Editing a minibinder against a Chitinophagaceae recombinase

Our target is a resolvase/invertase-type recombinase catalytic domain-containing protein from Chitinophagaceae.

Here is its sequence, which may cover just one domain: MHRDQQLPDKKISMTDHIKRRAALLARCSSEANVCDQILKLKQAAAGNYHVDPDDIYGDQVGGGSAFSERAELSRLRANIENGSKQYDVVLATDPSRIARTPEGVQELVEWLEQKGVQLRFVQD

And here is our starting minibinder: QKLTEEEQWEKFIPYYVKLFNAESVEEKLEIFKQFREAYEALLKKSSPEDRKEFKKMFEKIYKFFGRLLKREKKKKKKKKKKKK

Predicted complex (target, then binder):
């Protein structure tokens, strides 16, 4: 009995090239909680979005931190503004990762929408 | 009972999440109804000063999602025209 009749390796689907691209946005005062948020976001993105390591934006800062203290949020906005990254969606676990008020969340959402980027929350 | 603006916001976060994640206009409208009911229940338990702040918060969120719903209706009309 010959073993040469094994099926070839599964071919990579061309649909993998049309997956939407996502940025993962996390913020917490604890490094462990930032890591937990990133894991949740990776799980939510798996199979639905393409995410590279440099598309992960995690700030280890408290909820009352000024935008100047949120280096990773600033990096995300700069990458979108200058066109070096083109995202279809930004994923966060909940609105408090963005701002302490609905005005702060609304500001980012409207800015993202003007850039053609959707914001979605993945908290259950 | 006196709540900070942040604590007021935290009470509405679950509805905000549901509104952002809803995929249809009909689903968003149902969640808006639930959000309104939660807001009205909160008002009954609040001091007059807190009611003023909750009303401001609710109106900001309501106005924002009304704009999103309006934009989604326009996108739906464009898709139907393109199919023709």
């Amino acid at each position: 009995m010959h073993r040469d009749q094994q099926l070839p390796d599964k071919k990579i689907s061309m649909t993998d090239h049309i997956k939407r691209r996502a940025a993962l946005l996390a913020r917490c005062s604890s490094e462990a909680n930032v890591c937990d948020q990133i894991l949740k976001l990776k799980q939510a993105a798996a199979g639905n979005y393409h995410v590279d390591p440099d598309d992960i934006y995690g700030d280890q800062v408290g909820g009352g931190s000024a935008f100047s203290e949120r280096a990773e949020l600033s990096r995300l906005r700069a990458n979108i503004e200058n066109g070096s990254k083109q995202y279809d969606v930004v994923l966060a676990t909940d609105p408090s990762r963005i701002a302490r008020t609905p005005e702060g969340v609304q500001e980012l959402v409207e800015w993202l929408e003007q850039k053609g980027v959707q914001l979605r929350f993945v908290q259950d | 009972q006196k709540l900070t603006e942040e604590e007021q916001w935290e009470k509405f976060i679950p509805y905000y999440v549901k509104l952002f994640n809803a995929e249809s206009v009909e689903e968003k409208l149902e969640i808006f109804k639930q959000f309104r009911e939660a807001y009205e229940a909160l008002l009954k338990k609040s001091s007059p000063e807190d009611r003023k702040e909750f009303k401001k918060m609710f109106e900001k969120i309501y106005k924002f999602f009304g704009r999103l719903l309006k934009r989604e209706k326009k996108k739906k009309k464009k898709k139907k025209k393109k199919k023709k």

Every structure and every effect on binding that follows is a computer prediction, with nothing measured.

We begin with V17T+K74P. Binder Val17, on helix 1, rests against target Pro95 and Phe121, while Lys74 has no steady partner. The variant is predicted to bind neither more nor less strongly than the parent sequence, meaning our best design so far, which is replaced only when beaten. Thr17 keeps the same neighbours, probably because threonine shares valine's branched shape.

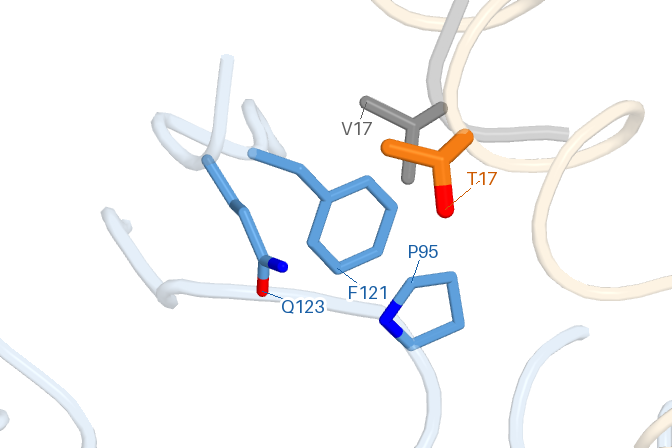
V17T beside target Pro95 and Phe121, with the old side chain gray, the new one orange and target residues blue. The close-ups each come from a single predicted structure, whose polar contacts are dashed; the description keeps to bonds found in a majority of the models.

The next round, V17S, shrinks that same valine. On the target, the prediction is a probable wash. Ser17 keeps target Phe121 but loses Pro95, perhaps offset by a new salt bridge from binder Glu23 to target Arg120.

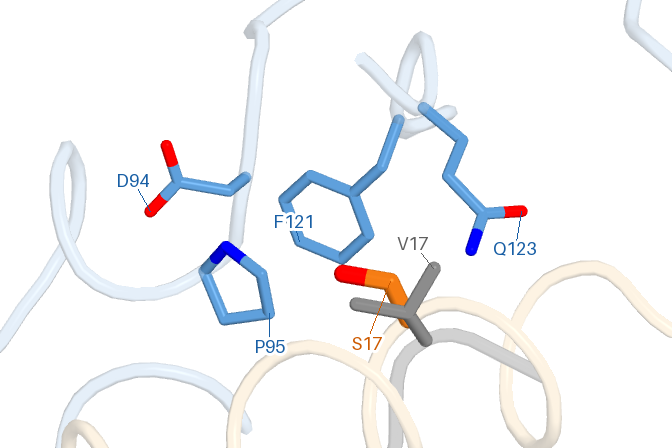
V17S near target Asp94, Pro95 and Phe121.

Now take E6K+F64H. Binder Glu6 pairs with target Arg100, and Phe64, on helix 3, lies across the target's helical Gln106, Val109 and Glu110. This binder is expected to stick worse than the parent sequence. It has no reliable placement; lysine might repel the arginine, or histidine might fit the helix poorly.

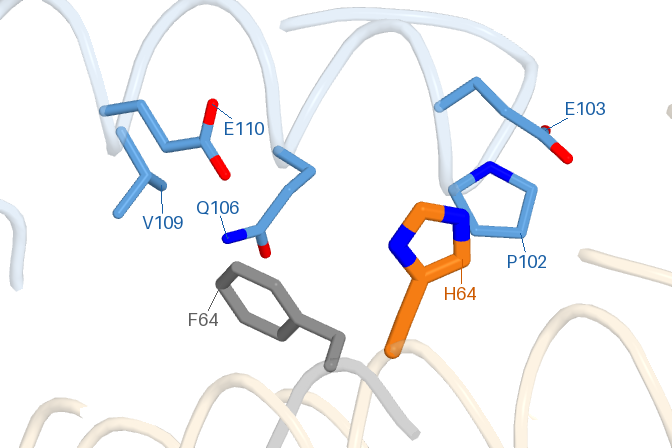
F64H with target Gln106, Val109 and Glu110.

W9D+F64S changes that phenylalanine along with binder Trp9, which covers target Pro95, Arg100, Thr101 and Pro102. The pair is predicted to preserve affinity. The binder shifts, with Asp9 forming a salt bridge to target Arg100 and Ser64 hydrogen bonding to target Glu103. These polar contacts may compensate for the missing rings.

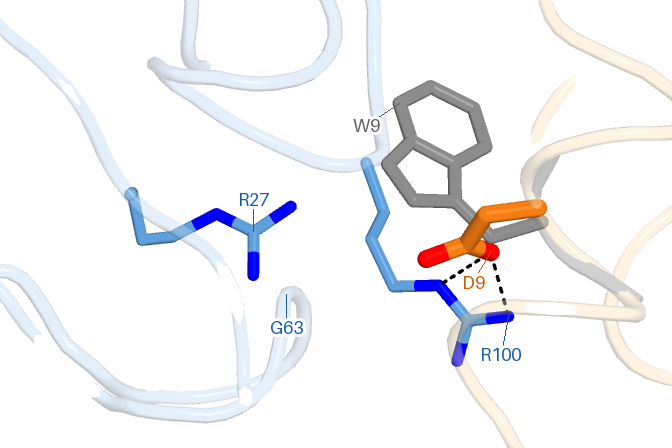
W9D near target Arg27, Gly63 and Arg100, with the old binder laid onto the new pose.

In N21I+E23D, binder Asn21 starts out hydrogen bonded to the backbone of target Phe121, on a strand, and Glu23, in a loop, grazes target Arg120. What the edits do to predicted binding is weaken it. No clear arrangement emerges, possibly because isoleucine's side chain cannot supply that hydrogen bond.

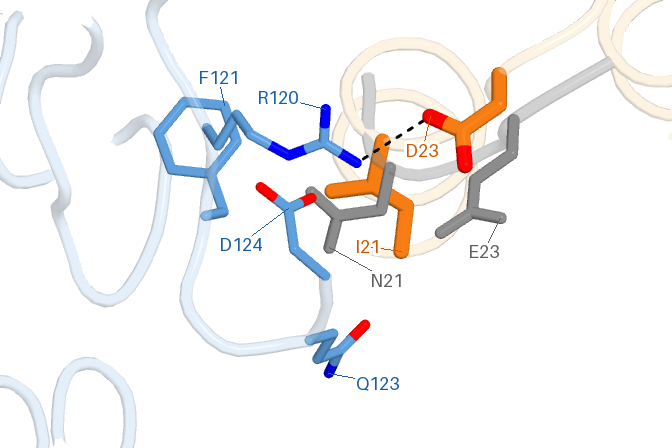
N21I+E23D beside target Arg120 and Phe121.

R67K alters binder Arg67, which forms a salt bridge with target Glu110. Built from the parent sequence, the variant is computed to be neither stronger nor weaker. Lys67 keeps the bridge, so a positive charge seems sufficient here.

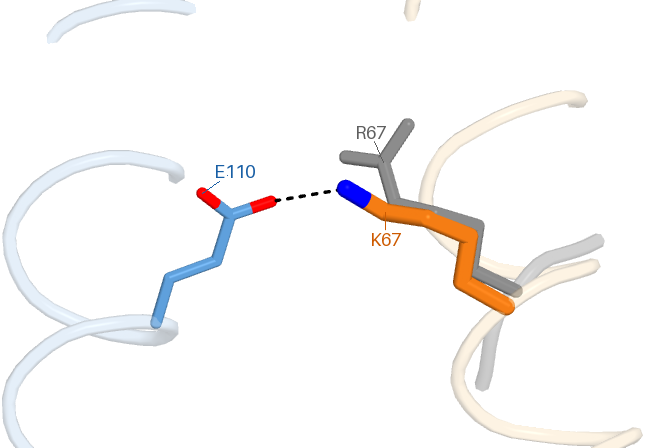
R67K opposite target Glu110.

Next door, L68F enlarges binder Leu68, which only brushes target Glu113. The predicted result is probably no change. Phe68 finds no lasting contact, suggesting the ring has little to grip.

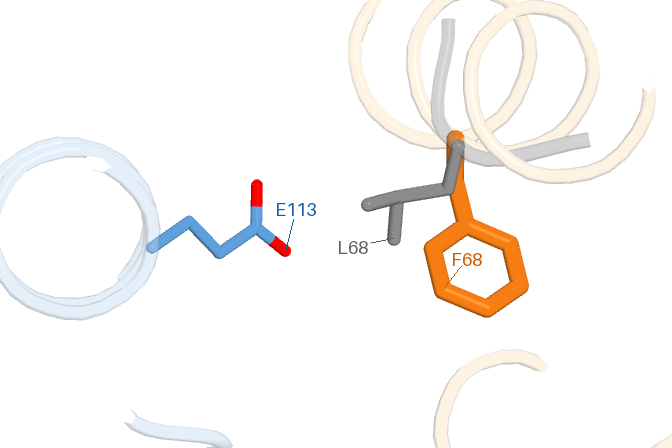
L68F near target Glu113.

E5M+F64H removes binder Glu5 from beside the similarly charged target Glu103, and again replaces the ring lying on the target helix. The binder bearing both is modelled as sticking worse than the parent sequence. Its position is uncertain. Histidine is the suspect, having now appeared in both pairings, though never alone.

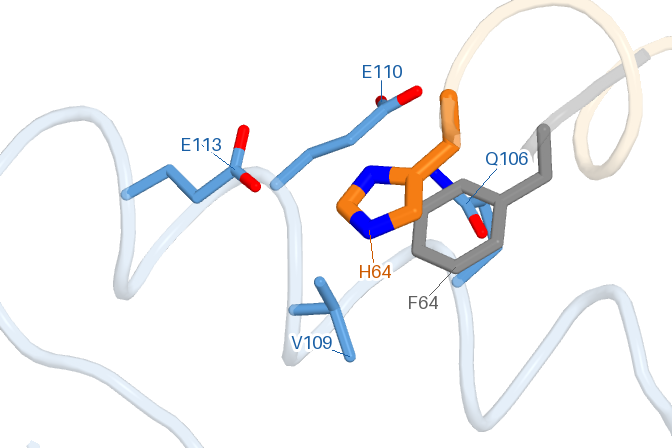
F64H with target Gln106, Val109, Glu110 and Glu113.

W9R+N21Y replaces the binder's tryptophan over the target's Arg100 loop and its asparagine at the target strand. This is predicted to reduce affinity. No dependable complex forms in the model. Charge repulsion from target Arg100 or loss of the strand hydrogen bond could be responsible.

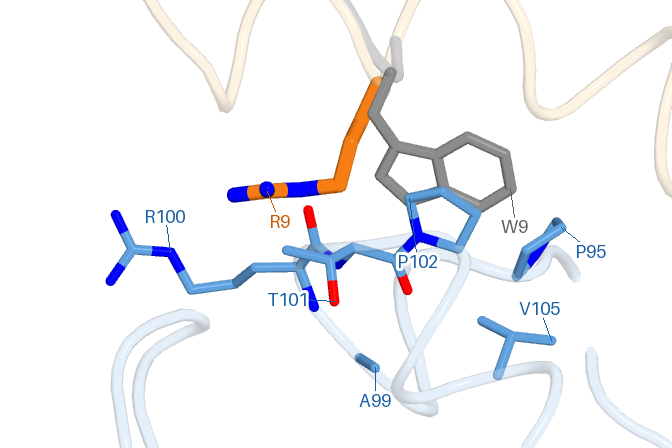
W9R among target Pro95, Arg100 and Pro102, with the variant laid onto the earlier design's pose.

Y62L changes binder Tyr62, a helix 3 residue without steady target contact. Its computed effect is to leave binding as is. Leu62 also stays clear of the target, which likely explains the indifference.

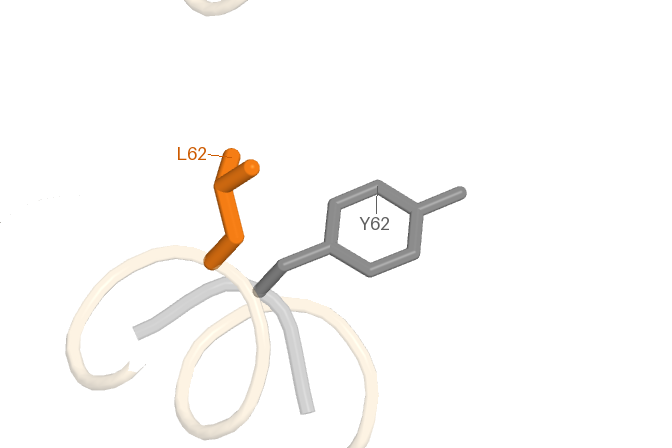
Y62L, with no target residue close enough to draw.

N21E+M57V revisits the strand-bonded asparagine and shortens binder Met57, which leans on target Pro102. This variant is predicted to be the weaker binder. It settles nowhere convincingly. Glutamate cannot donate a hydrogen bond as asparagine does, and valine has less reach, so either could matter.

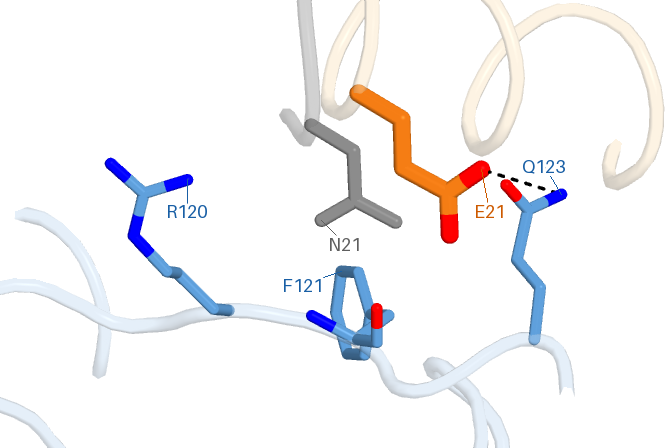
N21E beside target Arg120, Phe121 and Gln123.

Still working from the starting design, we come to F20V+K75R. Binder Phe20 touches target Val109 and Phe121, while Lys75 has no regular partner. The prediction is a probable improvement, and both edits enter the parent sequence. Val20 keeps only target Phe121, binder Glu23 gains a salt bridge to target Arg120, and binder Trp9 loses target Pro95. A smaller side chain may let the binder settle against the strand, although Arg75, despite making no steady contact here, could contribute.

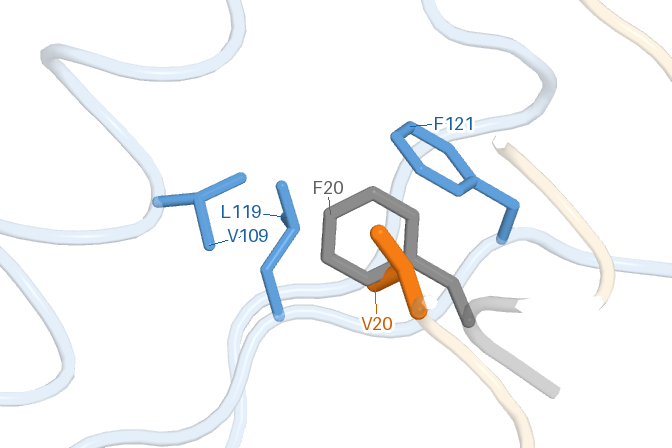
F20V with target Val109, Leu119 and Phe121.

E6Y comes next, and in this parent sequence Glu6 no longer holds a steady target contact. The binder bearing tyrosine is expected to stick better, so the edit carries forward. Tyr6 lies against target Arg100, binder Trp9 regains target Pro95, and binder Tyr16 meets target Pro102, hydrogen bonding to its backbone. Aromatic rings pair well with arginine's flat, charged group, which may steady helix 1.

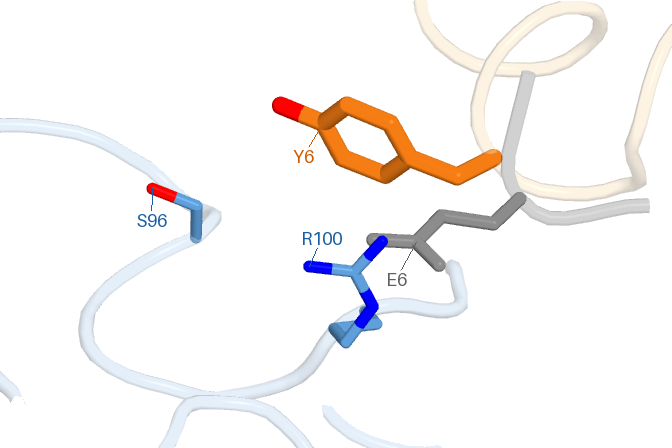
E6Y beside target Ser96 and Arg100.

I13L+M57L changes binder Ile13 and Met57, which touch target Pro95 and Pro102 respectively. Compared with the parent sequence, it is predicted to reduce affinity. Both leucines keep those partners, but binder Tyr16 loses its packing and hydrogen bond with target Pro102. Even conservative changes of shape can apparently unsettle a neighbour.

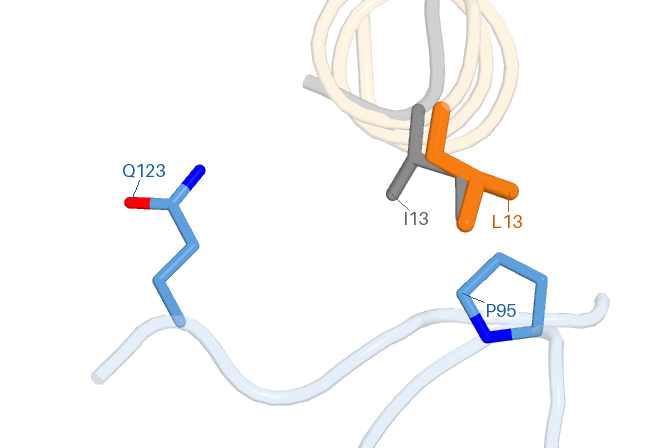
I13L near target Pro95 and Gln123.

Now consider N21L+R71A. Binder Asn21 by now nestles against and hydrogen bonds with target Arg120 and Phe121, while Arg71 forms salt bridges with target Glu110 and Glu113. What this does to predicted binding is weaken it greatly. The binder cannot be placed with confidence, plausibly because polar anchors on both of its contacting helices disappear together.

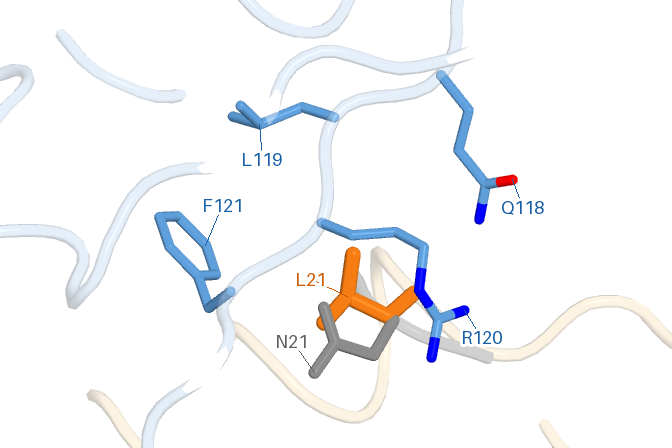
N21L by target Leu119, Arg120 and Phe121, with the variant laid onto the earlier design's pose.

V17S+F32M returns to binder Val17, still against target Pro95 and Phe121, and also changes Phe32, on helix 2, which has no stable target contact. The variant is computed to be the stronger binder and becomes the parent sequence. Ser17 retains both partners, and Met32 stays off the target. Binder Trp9 gains a hydrogen bond to the backbone of target Ala99 and Tyr16 picks up target Pro95, while Arg71 stops packing against target Glu110. Serine alone was neutral earlier, so the gain might reflect Met32, the intervening edits working with serine, or both.

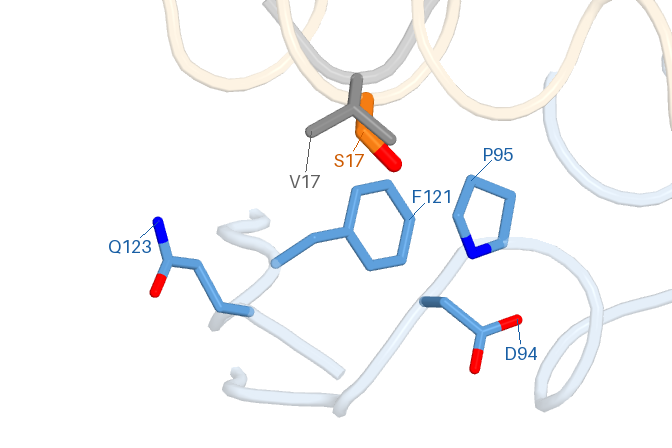
V17S with target Asp94, Pro95, Phe121 and Gln123.

In I13M+I61V, binder Ile13 starts against target Pro95 and Ser96, and Ile61 against target Pro102. The forecast is a probable impairment. The replacements keep those contacts, yet binder Trp9 loses target Ala99 and Val105, and Val20 loses target Leu119. The isoleucines may help position the residues around them.

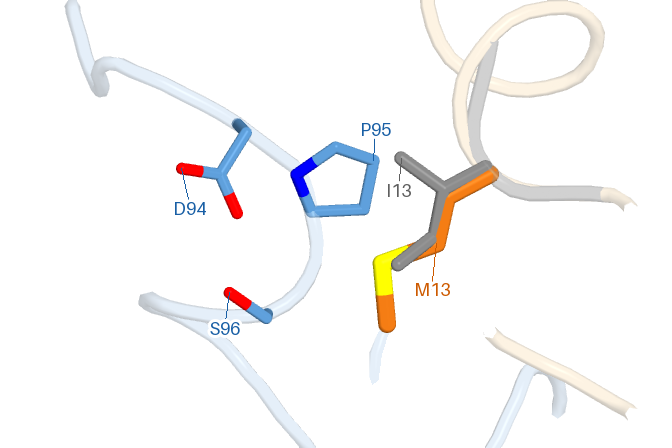
I13M beside target Asp94, Pro95 and Ser96.

F64L+R67K alters the binder's ring over target Gln106, Val109 and Glu110, and its arginine paired with Glu110. This binder is predicted to stick worse than the parent sequence. Leu64 contacts target Pro102 and Gln106, Lys67 makes no salt bridge, and binder Trp9 loses part of its hold. Since R67K alone was tolerated in the starting design, leucine or the combination seems the likelier cause.

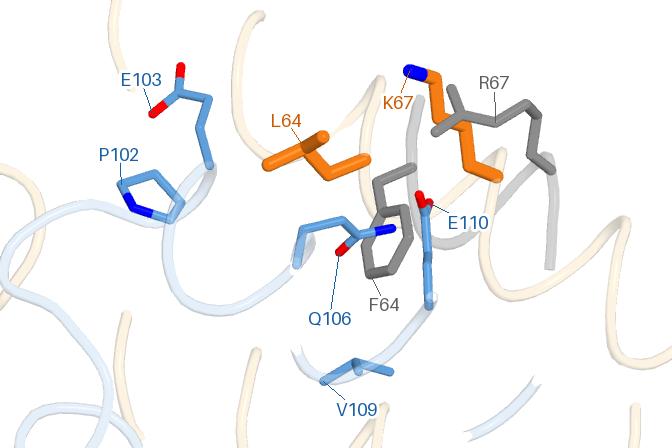
F64L+R67K with target Pro102, Gln106, Val109 and Glu110.

The best design overall therefore carries E6Y+V17S+F20V+F32M+K75R, and it is predicted to bind far better than the start, with a confidently modelled interface.

Its sequence is: QKLTEYEQWEKFIPYYSKLVNAESVEEKLEIMKQFREAYEALLKKSSPEDRKEFKKMFEKIYKFFGRLLKREKKRKKKKKKKKK

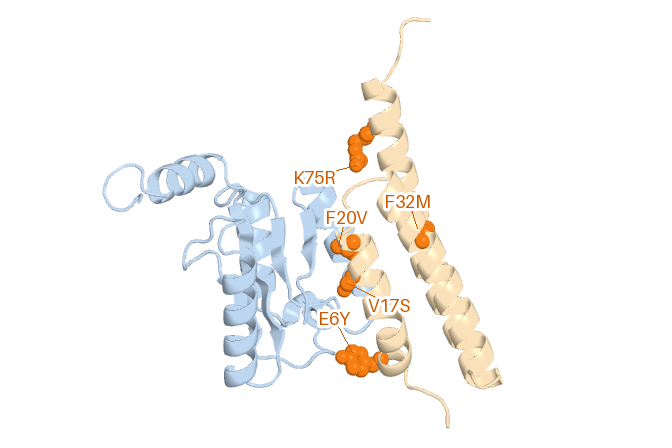
The final complex, with the target pale blue, the binder pale orange and side chains that differ from the start as orange spheres.

So what does this target want? Around its Pro95, Arg100 and Pro102, the predictions favor aromatic side chains, binder Tyr6, Trp9 and Tyr16, supported by nonpolar Ile13, Met57 and Ile61. Along the target strand from Leu119 to Phe121, they favor compact side chains at binder positions 17 and 20, a hydrogen-bonding Asn21, and an acidic Glu23 facing target Arg120. On the target helix, they favor binder Phe64 flanked by positive charges: Lys60 for target Glu103, Arg67 for Glu110, and Arg71 and, in the final model, Arg75 for Glu113.

The predictions discourage replacing binder Asn21, putting histidine or leucine at position 64, or reshaping the nonpolar residues at 13, 57 and 61. Each of those warnings comes from paired edits, so the blame on any single position remains an inference.